Target, bacterial 50S ribosomal protein L33: MIEFYDVKSRSKVKVPEANIVKKKTTRKTKSGATQTRYQFVAEYNGMKLFKFINEETFNKATDIKEGK

Starting nanobody, numbered sequentially along the chain: ELQLVESGGGLVQAGGSLTVSCAASGFLGDIIFWGWSRQAPGKERELVAGIYFDGYIYYADTVKGRFTISRDNAKNTLYLQMNSLKPEDTAMYYCARLDYDSSTDEDKLYWGQGTQVTVSG

In silico complex, binder last:
């Protein structure tokens, strides 16, 4: 179970790992540098839930599917 | 600490339009979600619209097609354009923002003080 904050219900909710994907995204910062961010992403009661994670957590989460 | 200040509320006739704004200042963590909730008298607070960090946009069914949310990153301001307003849209509109605070490793939900929108029929 992984805990997310659900803004719709205004509470923390627990989502099974089977219902979670891990993602990495890149963006340009204001200075033009490339920044890589890592997330867990879930669907819960028709809402999309996100949690930022560090690279170590992303790599260690071998039981969680990587999304596109 | 993150501060959210709403503005632009007021009295408008049914069928009219109004734009509310939310200016953010202070803490500039990783934004997870930035959006609007509303609370009418005697009702629970309802999530109306929001923008996720990846650009996905949520709208409540009750406002789809009538409300448009947008964000100006340069001004650090969130907007909600409300068209075809109905008396049931009357509520206090609250800006809400969920940020990841890496210093505490916590997701934190912040609220503004609200701006009143009143739709007369």
């Amino acid at each position: 179970m992984i805990e997310f904050y659900d803004v719709k219900s205004r509470s923390k909710v627990k989502v099974p790992e089977a219902n979670i994907v891990k993602k990495k995204t890149t963006r340009k910062t204001k200075s033009g540098a490339t920044q890589t961010r890592y997330q867990f992403v879930a669907e819960y009661n028709g809402m999309k839930l996100f949690k930022f994670i560090n690279e170590e957590t992303f790599n260690k989460a071998t039981d969680i599917k990587e999304g596109k | 600490e993150l501060q959210l200040v709403e503005s632009g509320g007021g009295l408008v006739q049914a069928g009219g339009s109004l734009t509310v704004s939310c200016a953010a200042s202070g803490f500039l963590g990783d934004i997870i979600f930035w959006g609007w909730s509303r609370q009418a008298p005697g009702k629970e607070r309802e999530l109306v619209a929001g923008i996720y960090f990846d650009g996905y946009i949520y709208y409540a069914d009750t406002v789809k097609g009538r409300f448009t949310i947008s964000r100006d990153n340069a001004k650090n301001t969130l907007y909600l354009q409300m068209n075809s307003l109905k008396p049931e849209d009357t509520a206090m509109y609250y800006c809400a923002r969920l940020d990841y605070d890496s210093s505490t490793d916590e997701d934190k939900l912040y609220w503004g003080q609200g701006t009143q929108v009143t739709v007369s029929g």

Every structure and binding outcome here comes from prediction, not from measurement.

## Candidate 1: positions 30 and 33

In the binder's CDR1, Asp30 forms a salt bridge with target Arg37 and touches target Phe52, while Phe33 rests on target Val7. What follows from changing Asp30 to Trp and Phe33 to Leu?

Result: Predicted binding is about the same, so the starting nanobody remains the working design. Trp30 lies against target Arg37 and Phe52, and Leu33 still reaches Val7. The added packing may offset the lost salt bridge.

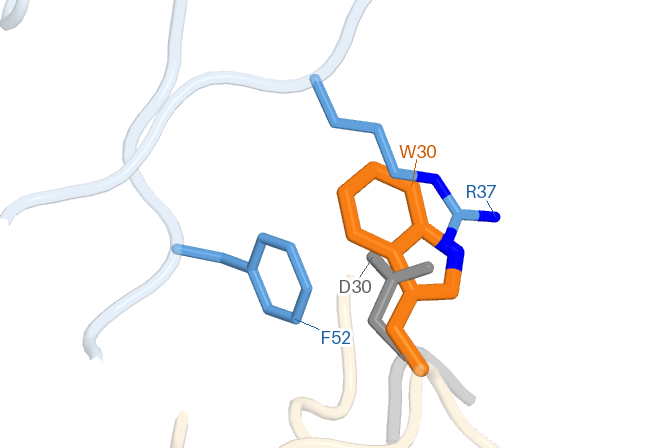
Asp30 to Trp beside target Arg37 and Phe52, with the old side chain gray, the new one orange and target residues blue. Throughout, dashed lines are the polar contacts of just the one model drawn; the text follows the consensus of the predictions, so the two can differ.

## Candidate 2: positions 56 and 109

Binder Tyr56 in CDR2 leans on target Lys48, and Leu109 in CDR3 on target Tyr5. What about Tyr56 to Ser with Leu109 to Ile?

Result: The pair is predicted to boost binding and joins the working design. Ser56 hydrogen-bonds to Lys48, and Ile109 stays on Tyr5. Binder Asp107 gains a salt bridge with target Lys51, and binder Arg45 packs against target Arg10. The new polar contacts may help, though neither change can be credited alone.

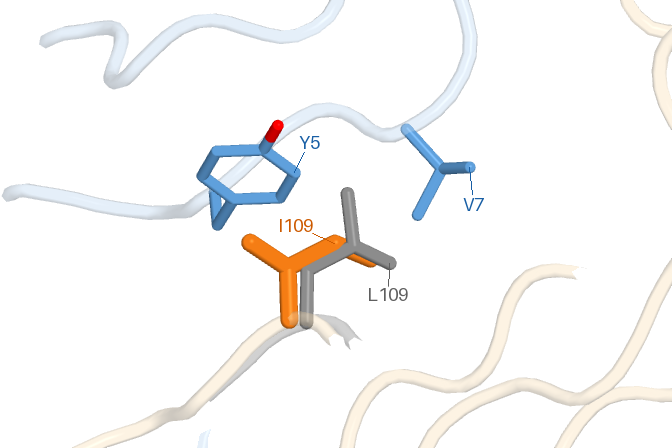
Leu109 to Ile, with target Tyr5 and Val7.

## Candidate 3: position 52

The binder's Tyr52, in CDR2, contacts target Met47, Lys48 and Phe50 and hydrogen-bonds to the Lys48 backbone. How does Tyr52 to Glu fare?

Result: It is a comparable predicted binder and is not kept. Glu52 touches Lys48 and Phe50, but the Met47 contact, the backbone bond and binder Asp107's salt bridge disappear. The tyrosine therefore seems dispensable.

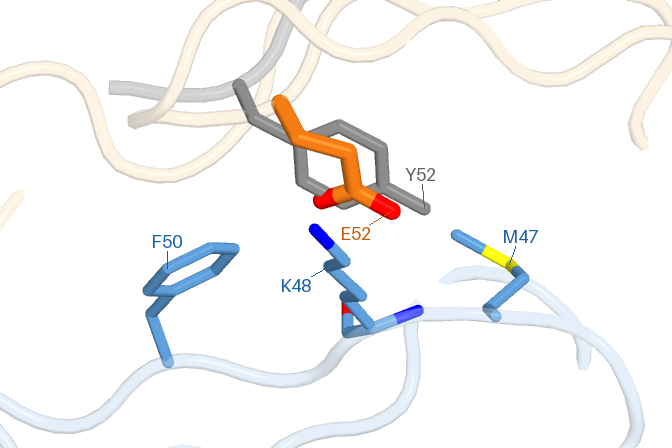
Tyr52 to Glu, with target Met47, Lys48 and Phe50.

## Candidate 4: position 30

Binder Asp30 pairs with the charge of target Arg37 and touches target Phe52. What does Asp30 to Ser do?

Result: The predicted stability of the complex hardly moves, and Asp30 stays. Serine keeps only the contact with target Phe52, suggesting that the salt bridge adds little net benefit, as is common where water competes for charged groups.

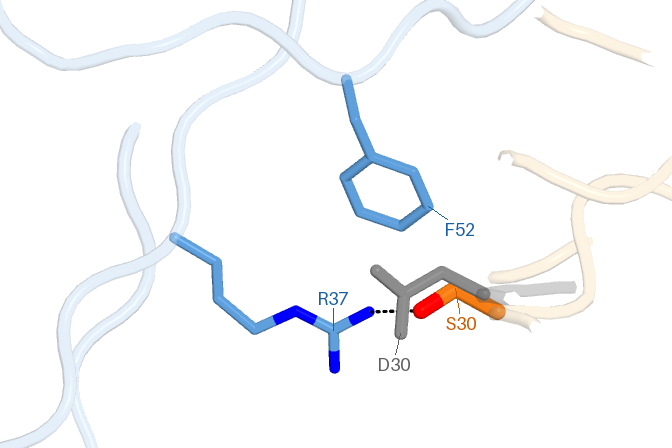
Asp30 to Ser, near target Arg37 and Phe52.

## Candidate 5: positions 52 and 54

In CDR2, binder Tyr52 engages target Met47, Lys48 and Phe50, while binder Asp54 makes a salt bridge to Lys48 and touches Phe50. What comes of Tyr52 to Phe and Asp54 to Phe?

Result: These changes are predicted to destabilize the complex and are dropped. Binder Phe52 meets target Val7, Met47 and Phe50, and Phe54 spreads over target Lys23, Thr25, Gln39 and Phe50. Neither holds Lys48, and binder Phe53 loses Phe50, so three consecutive rings may be competing for one surface.

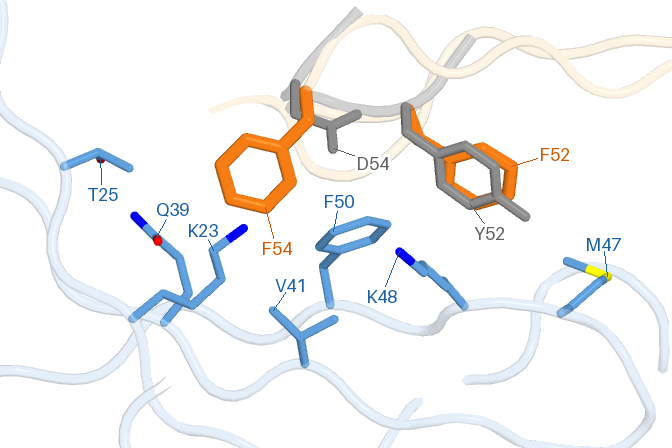
Tyr52 to Phe and Asp54 to Phe, with target residues including Gln39, Met47, Lys48 and Phe50.

## Candidate 6: positions 52 and 54

With binder Tyr52 and Asp54 still bonded to target Lys48 and lying on target Phe50, what about Tyr52 to Ile and Asp54 to Arg?

Result: This is a better predicted binder and becomes the working design. Ile52 sits on target Met47 and Phe50, while Arg54 only grazes target Thr25. Binder Phe53, Tyr58 and Tyr100 gain contacts with target Thr25, Lys8 and Arg37, respectively. That wider packing may outweigh the losses, which include the Lys48 bonds, binder Asp107's salt bridge and binder Leu98's contact with target Val7.

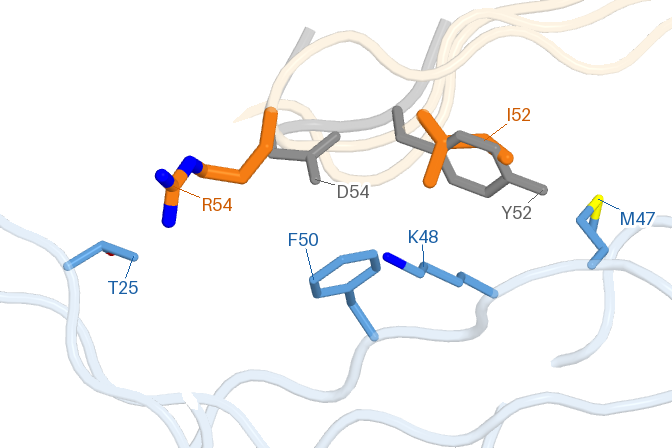
Tyr52 to Ile and Asp54 to Arg, with target Thr25, Met47, Lys48 and Phe50.

## Candidate 7: positions 54 and 58

Binder Arg54 brushes target Thr25, and Tyr58, also in CDR2, lies against target Lys8 and Met47. How do Arg54 to Leu and Tyr58 to Ser compare?

Result: Predicted binding stays roughly level, and the working design stands. Leu54 reaches target Lys23 and Phe50, Ser58 makes no lasting contact, and binder Leu47 loses target Met47. A gain at one position may cancel a loss at the other.

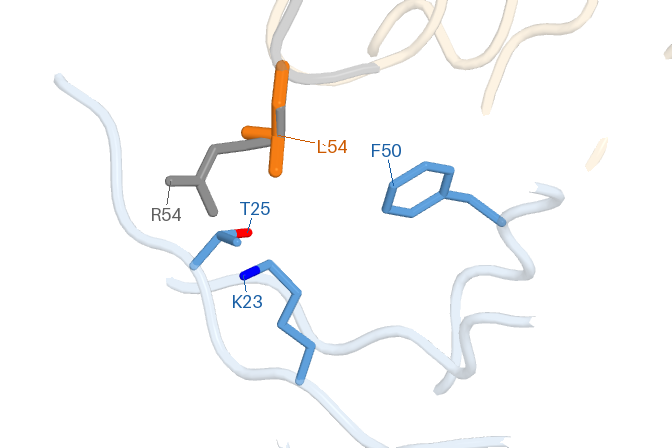
Arg54 to Leu, with target Lys23, Thr25 and Phe50.

## Candidate 8: position 58

The ring of binder Tyr58 spans target Lys8 and Met47. What is the effect of Tyr58 to Arg?

Result: It is predicted to diminish binding sharply, so Tyr58 stays. Arg58 keeps Met47 but not Lys8, whose positive charge may repel it. Although binder Leu98 regains target Val7, binder Ile52, Phe53 and Tyr100 each lose a contact, suggesting a disturbance across the interface.

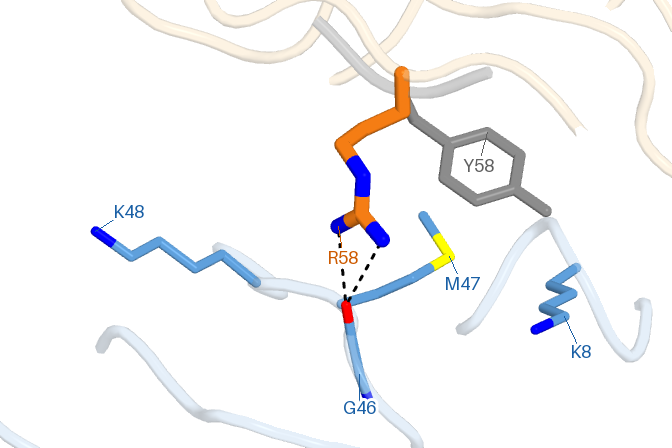
Tyr58 to Arg, near target Lys8, Met47 and Lys48.

## Candidate 9: position 53

Binder Phe53 in CDR2 nestles among target Thr25, Gln39, Phe50 and Phe52. What happens with Phe53 to Trp?

Result: The candidate is a poorer predicted binder and is set aside. Trp53 retains the other partners but loses Gln39. The site probably fits a phenyl ring more closely than the larger indole.

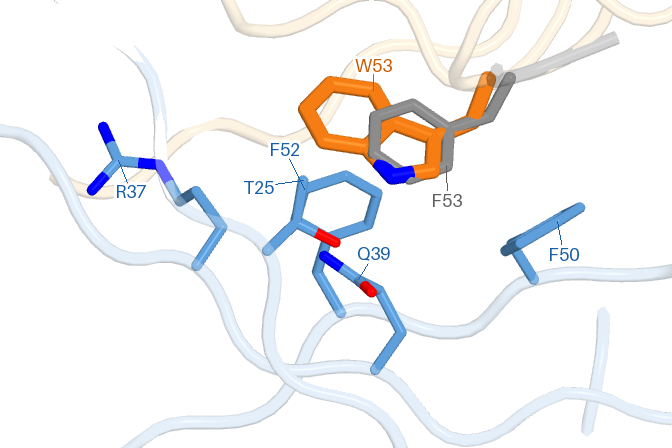
Phe53 to Trp, among target Thr25, Gln39, Phe50 and Phe52.

## Candidate 10: positions 30 and 52

Binder Asp30 now forms salt bridges with target Arg27 and Arg37 and touches target Phe52, while binder Ile52 rests on target Met47 and Phe50. What do Asp30 to Arg and Ile52 to Asp bring?

Result: Together they are predicted to destabilize the complex, and neither is kept. Arg30 still touches target Phe52 but puts a like charge against Arg37, and Asp52 holds only Phe50. Binder Phe53, Tyr58 and Tyr100 lose contacts, though Asp107 recovers its salt bridge. Repulsion and reduced packing could both contribute.

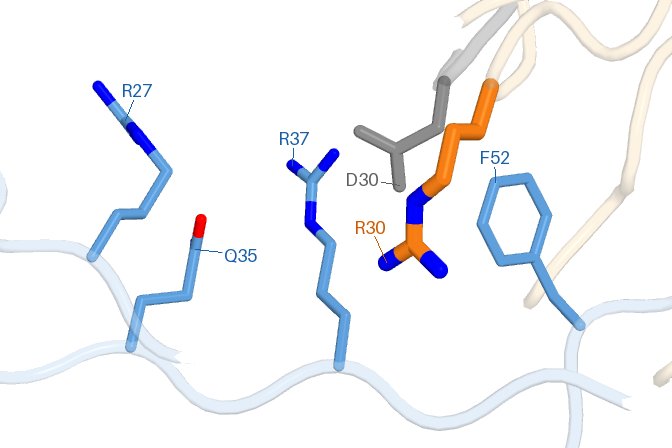
Asp30 to Arg, with target Arg27, Gln35, Arg37 and Phe52.

## Candidate 11: position 107

In CDR3, binder Asp107 hydrogen-bonds to the backbone of target Phe52. How does Asp107 to Asn turn out?

Result: This change is predicted to stabilize the complex and enters the working design. Asn107 preserves the bond and also packs against target Lys51 and Phe52. Binder Asp105 gains packing and a backbone hydrogen bond with target Asn54, and binder Asp30 settles against target Arg37. A neutral amide may let CDR3 lie closer along the target strand.

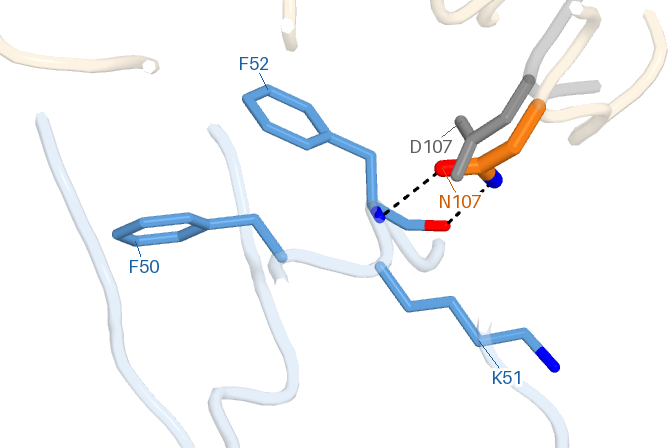
Asp107 to Asn, alongside target Phe50, Lys51 and Phe52.

## Candidate 12: positions 30 and 102

Binder Asp30 lies against target Arg37 in a salt bridge, and Ser102 in CDR3 just reaches the same arginine. What about Asp30 to Gln with Ser102 to Trp?

Result: A much poorer predicted binder emerges and is discarded. Gln30 hydrogen-bonds to Arg37 and touches target Phe52. Trp102 lies on Arg37, while binder Tyr100 loses that contact and binder Phe53 and Leu98 also lose packing. Since position 30 tolerates serine in an earlier candidate, crowding by tryptophan is plausible but not isolated.

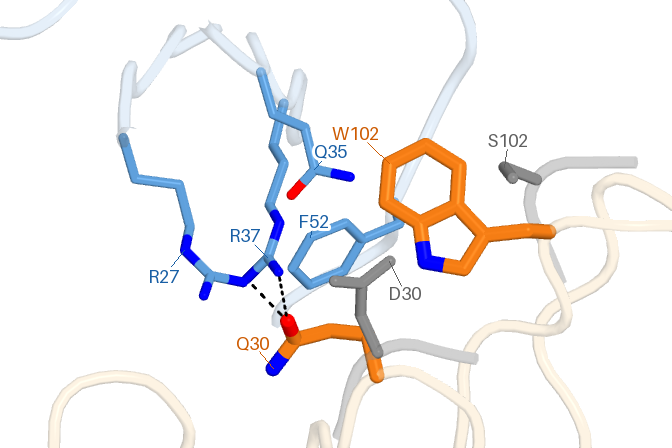
Asp30 to Gln and Ser102 to Trp, near target Arg27, Arg37 and Phe52.

## Candidate 13: positions 58 and 109

Binder Tyr58 covers target Lys8 and Met47, and binder Ile109 touches target Tyr5. What follows from Tyr58 to Gln and Ile109 to Glu?

Result: The pair is predicted to diminish binding and is not adopted. Gln58 finds no stable partner, Glu109 stays on Tyr5, and binder Ile52 loses Met47. New hydrogen bonds, from framework Arg45 to the target Ser9 backbone and from framework Trp111 to Tyr5, apparently cannot replace the lost nonpolar packing.

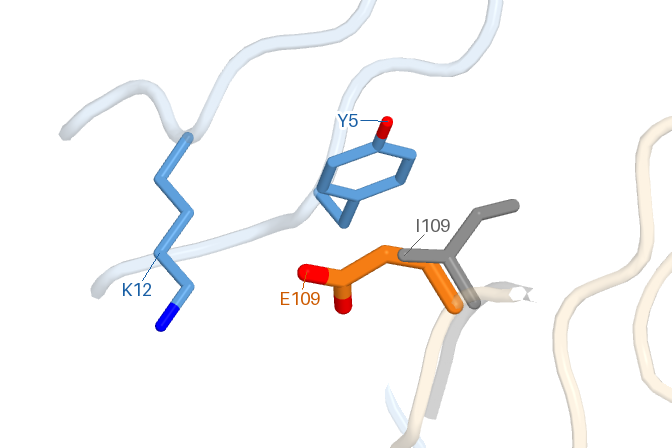
Ile109 to Glu, with target Tyr5 and Lys12.

## Candidate 14: positions 53 and 105

Binder Phe53 contacts target Thr25, Gln39, Phe50 and Phe52, while Asp105 in CDR3 hydrogen-bonds to target Asn54. How do Phe53 to Glu and Asp105 to Tyr fare?

Result: They are predicted to destabilize the complex greatly, so the working design stands. Glu53 hydrogen-bonds to Gln39 and touches both target rings, and Tyr105 meets Asn54 without hydrogen bonds. Binder Tyr100 and Asn107 lose some packing. Placing a charge on an aromatic patch and giving up the Asn54 bonds may both be costly.

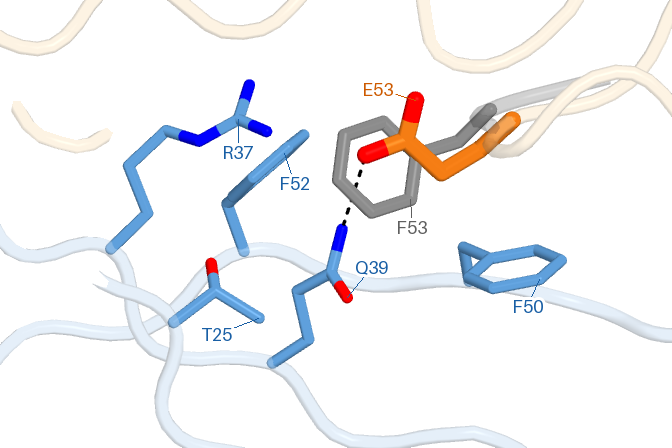
Phe53 to Glu, among target Thr25, Gln39, Phe50 and Phe52.

## Candidate 15: positions 98 and 107

In the binder's CDR3, Leu98 rests on target Tyr5, and Asn107 lies along target Lys51 and Phe52, bonding to the latter's backbone. What comes of Leu98 to Asn and Asn107 to Glu?

Result: This is a far poorer predicted binder and is dropped. Asn98 scarcely reaches Tyr5, and Glu107 keeps only the backbone bond. Other contacts rearrange, with binder Ile32 leaving target Phe50 and binder Ser102 bonding to target Arg37. Lost packing at both changed positions is a likely cause.

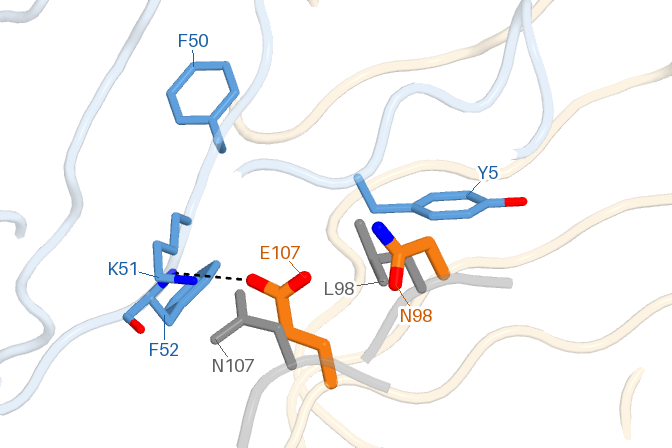
Leu98 to Asn and Asn107 to Glu, with target Tyr5, Phe50, Lys51 and Phe52.

## Candidate 16: positions 58 and 109

Binder Tyr58 sits on target Lys8 and Met47, and binder Ile109 on target Tyr5. What happens with Tyr58 to Glu and Ile109 to Trp?

Result: The changes are predicted to diminish binding severely and are not kept. The nanobody cannot be placed reliably on the target, so contacts offer no explanation.

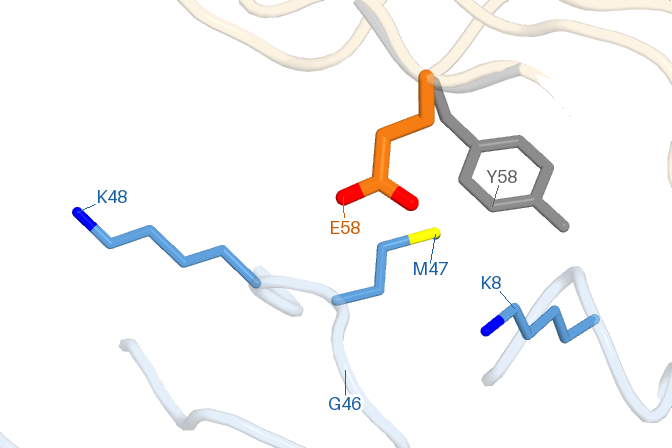
Tyr58 to Glu, overlaid on the working design's pose near target Lys8, Met47 and Lys48.

## Candidate 17: positions 52 and 53

Binder Ile52 touches target Met47 and Phe50, and binder Phe53 touches target Thr25, Gln39, Phe50 and Phe52. What do Ile52 to Phe and Phe53 to Ser do?

Result: They make a much poorer predicted binder, and neither is retained. Binder Phe52 keeps the isoleucine's partners, but Ser53 offers only a hydrogen bond to Gln39. Binder Tyr58, Tyr100 and Asn107 also lose contacts. A ring at position 52 seems unable to stand in for one at 53.

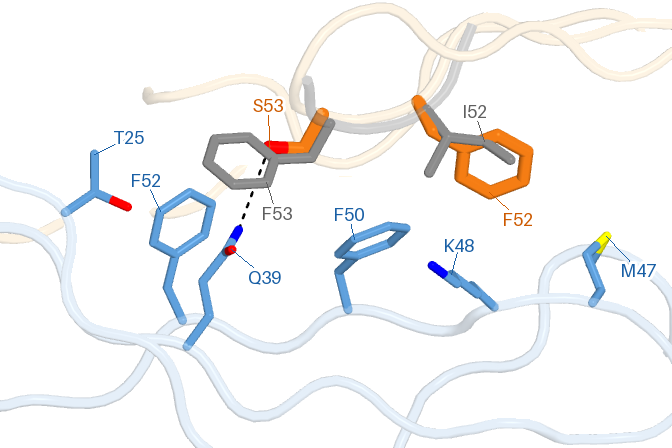
Ile52 to Phe and Phe53 to Ser, with target Gln39, Met47, Phe50 and Phe52.

## What the predictions favor

The best design carries Tyr52 to Ile, Asp54 to Arg, Tyr56 to Ser, Asp107 to Asn and Leu109 to Ile. It is a far better predicted binder than the start, with a confidently modelled interface.

Final sequence: ELQLVESGGGLVQAGGSLTVSCAASGFLGDIIFWGWSRQAPGKERELVAGIIFRGSIYYADTVKGRFTISRDNAKNTLYLQMNSLKPEDTAMYYCARLDYDSSTDENKIYWGQGTQVTVSG

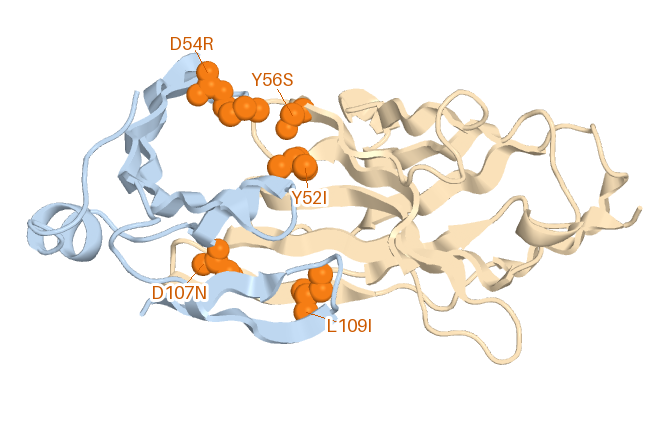
The whole final complex, with the target pale blue, the binder pale orange and side chains that differ from the start as orange spheres.

The predictions favor nonpolar side chains of fitting size over target Met47, Phe50 and Phe52, supplied by binder Ile32, Ile52, Phe53, Tyr58 and Tyr100. Single changes support Phe over Trp at 53 and Tyr over Arg at 58. Aliphatic Leu98 and Ile109 cover target Tyr5. Along CDR3, neutral Asn107 is favored over Asp at the target Phe52 backbone, with binder Asp105 bonding to target Asn54.

Salt bridges appear less important than this packing, since those from binder positions 30, 54 and 107 can each be lost without a net predicted penalty. The predictions most clearly disfavor arginine beside target Lys8 and a larger ring at 53. Paired changes also caution, less directly, against polar replacements at 53 or 98, Arg at 30, Trp at 102, and Glu or Trp at 109.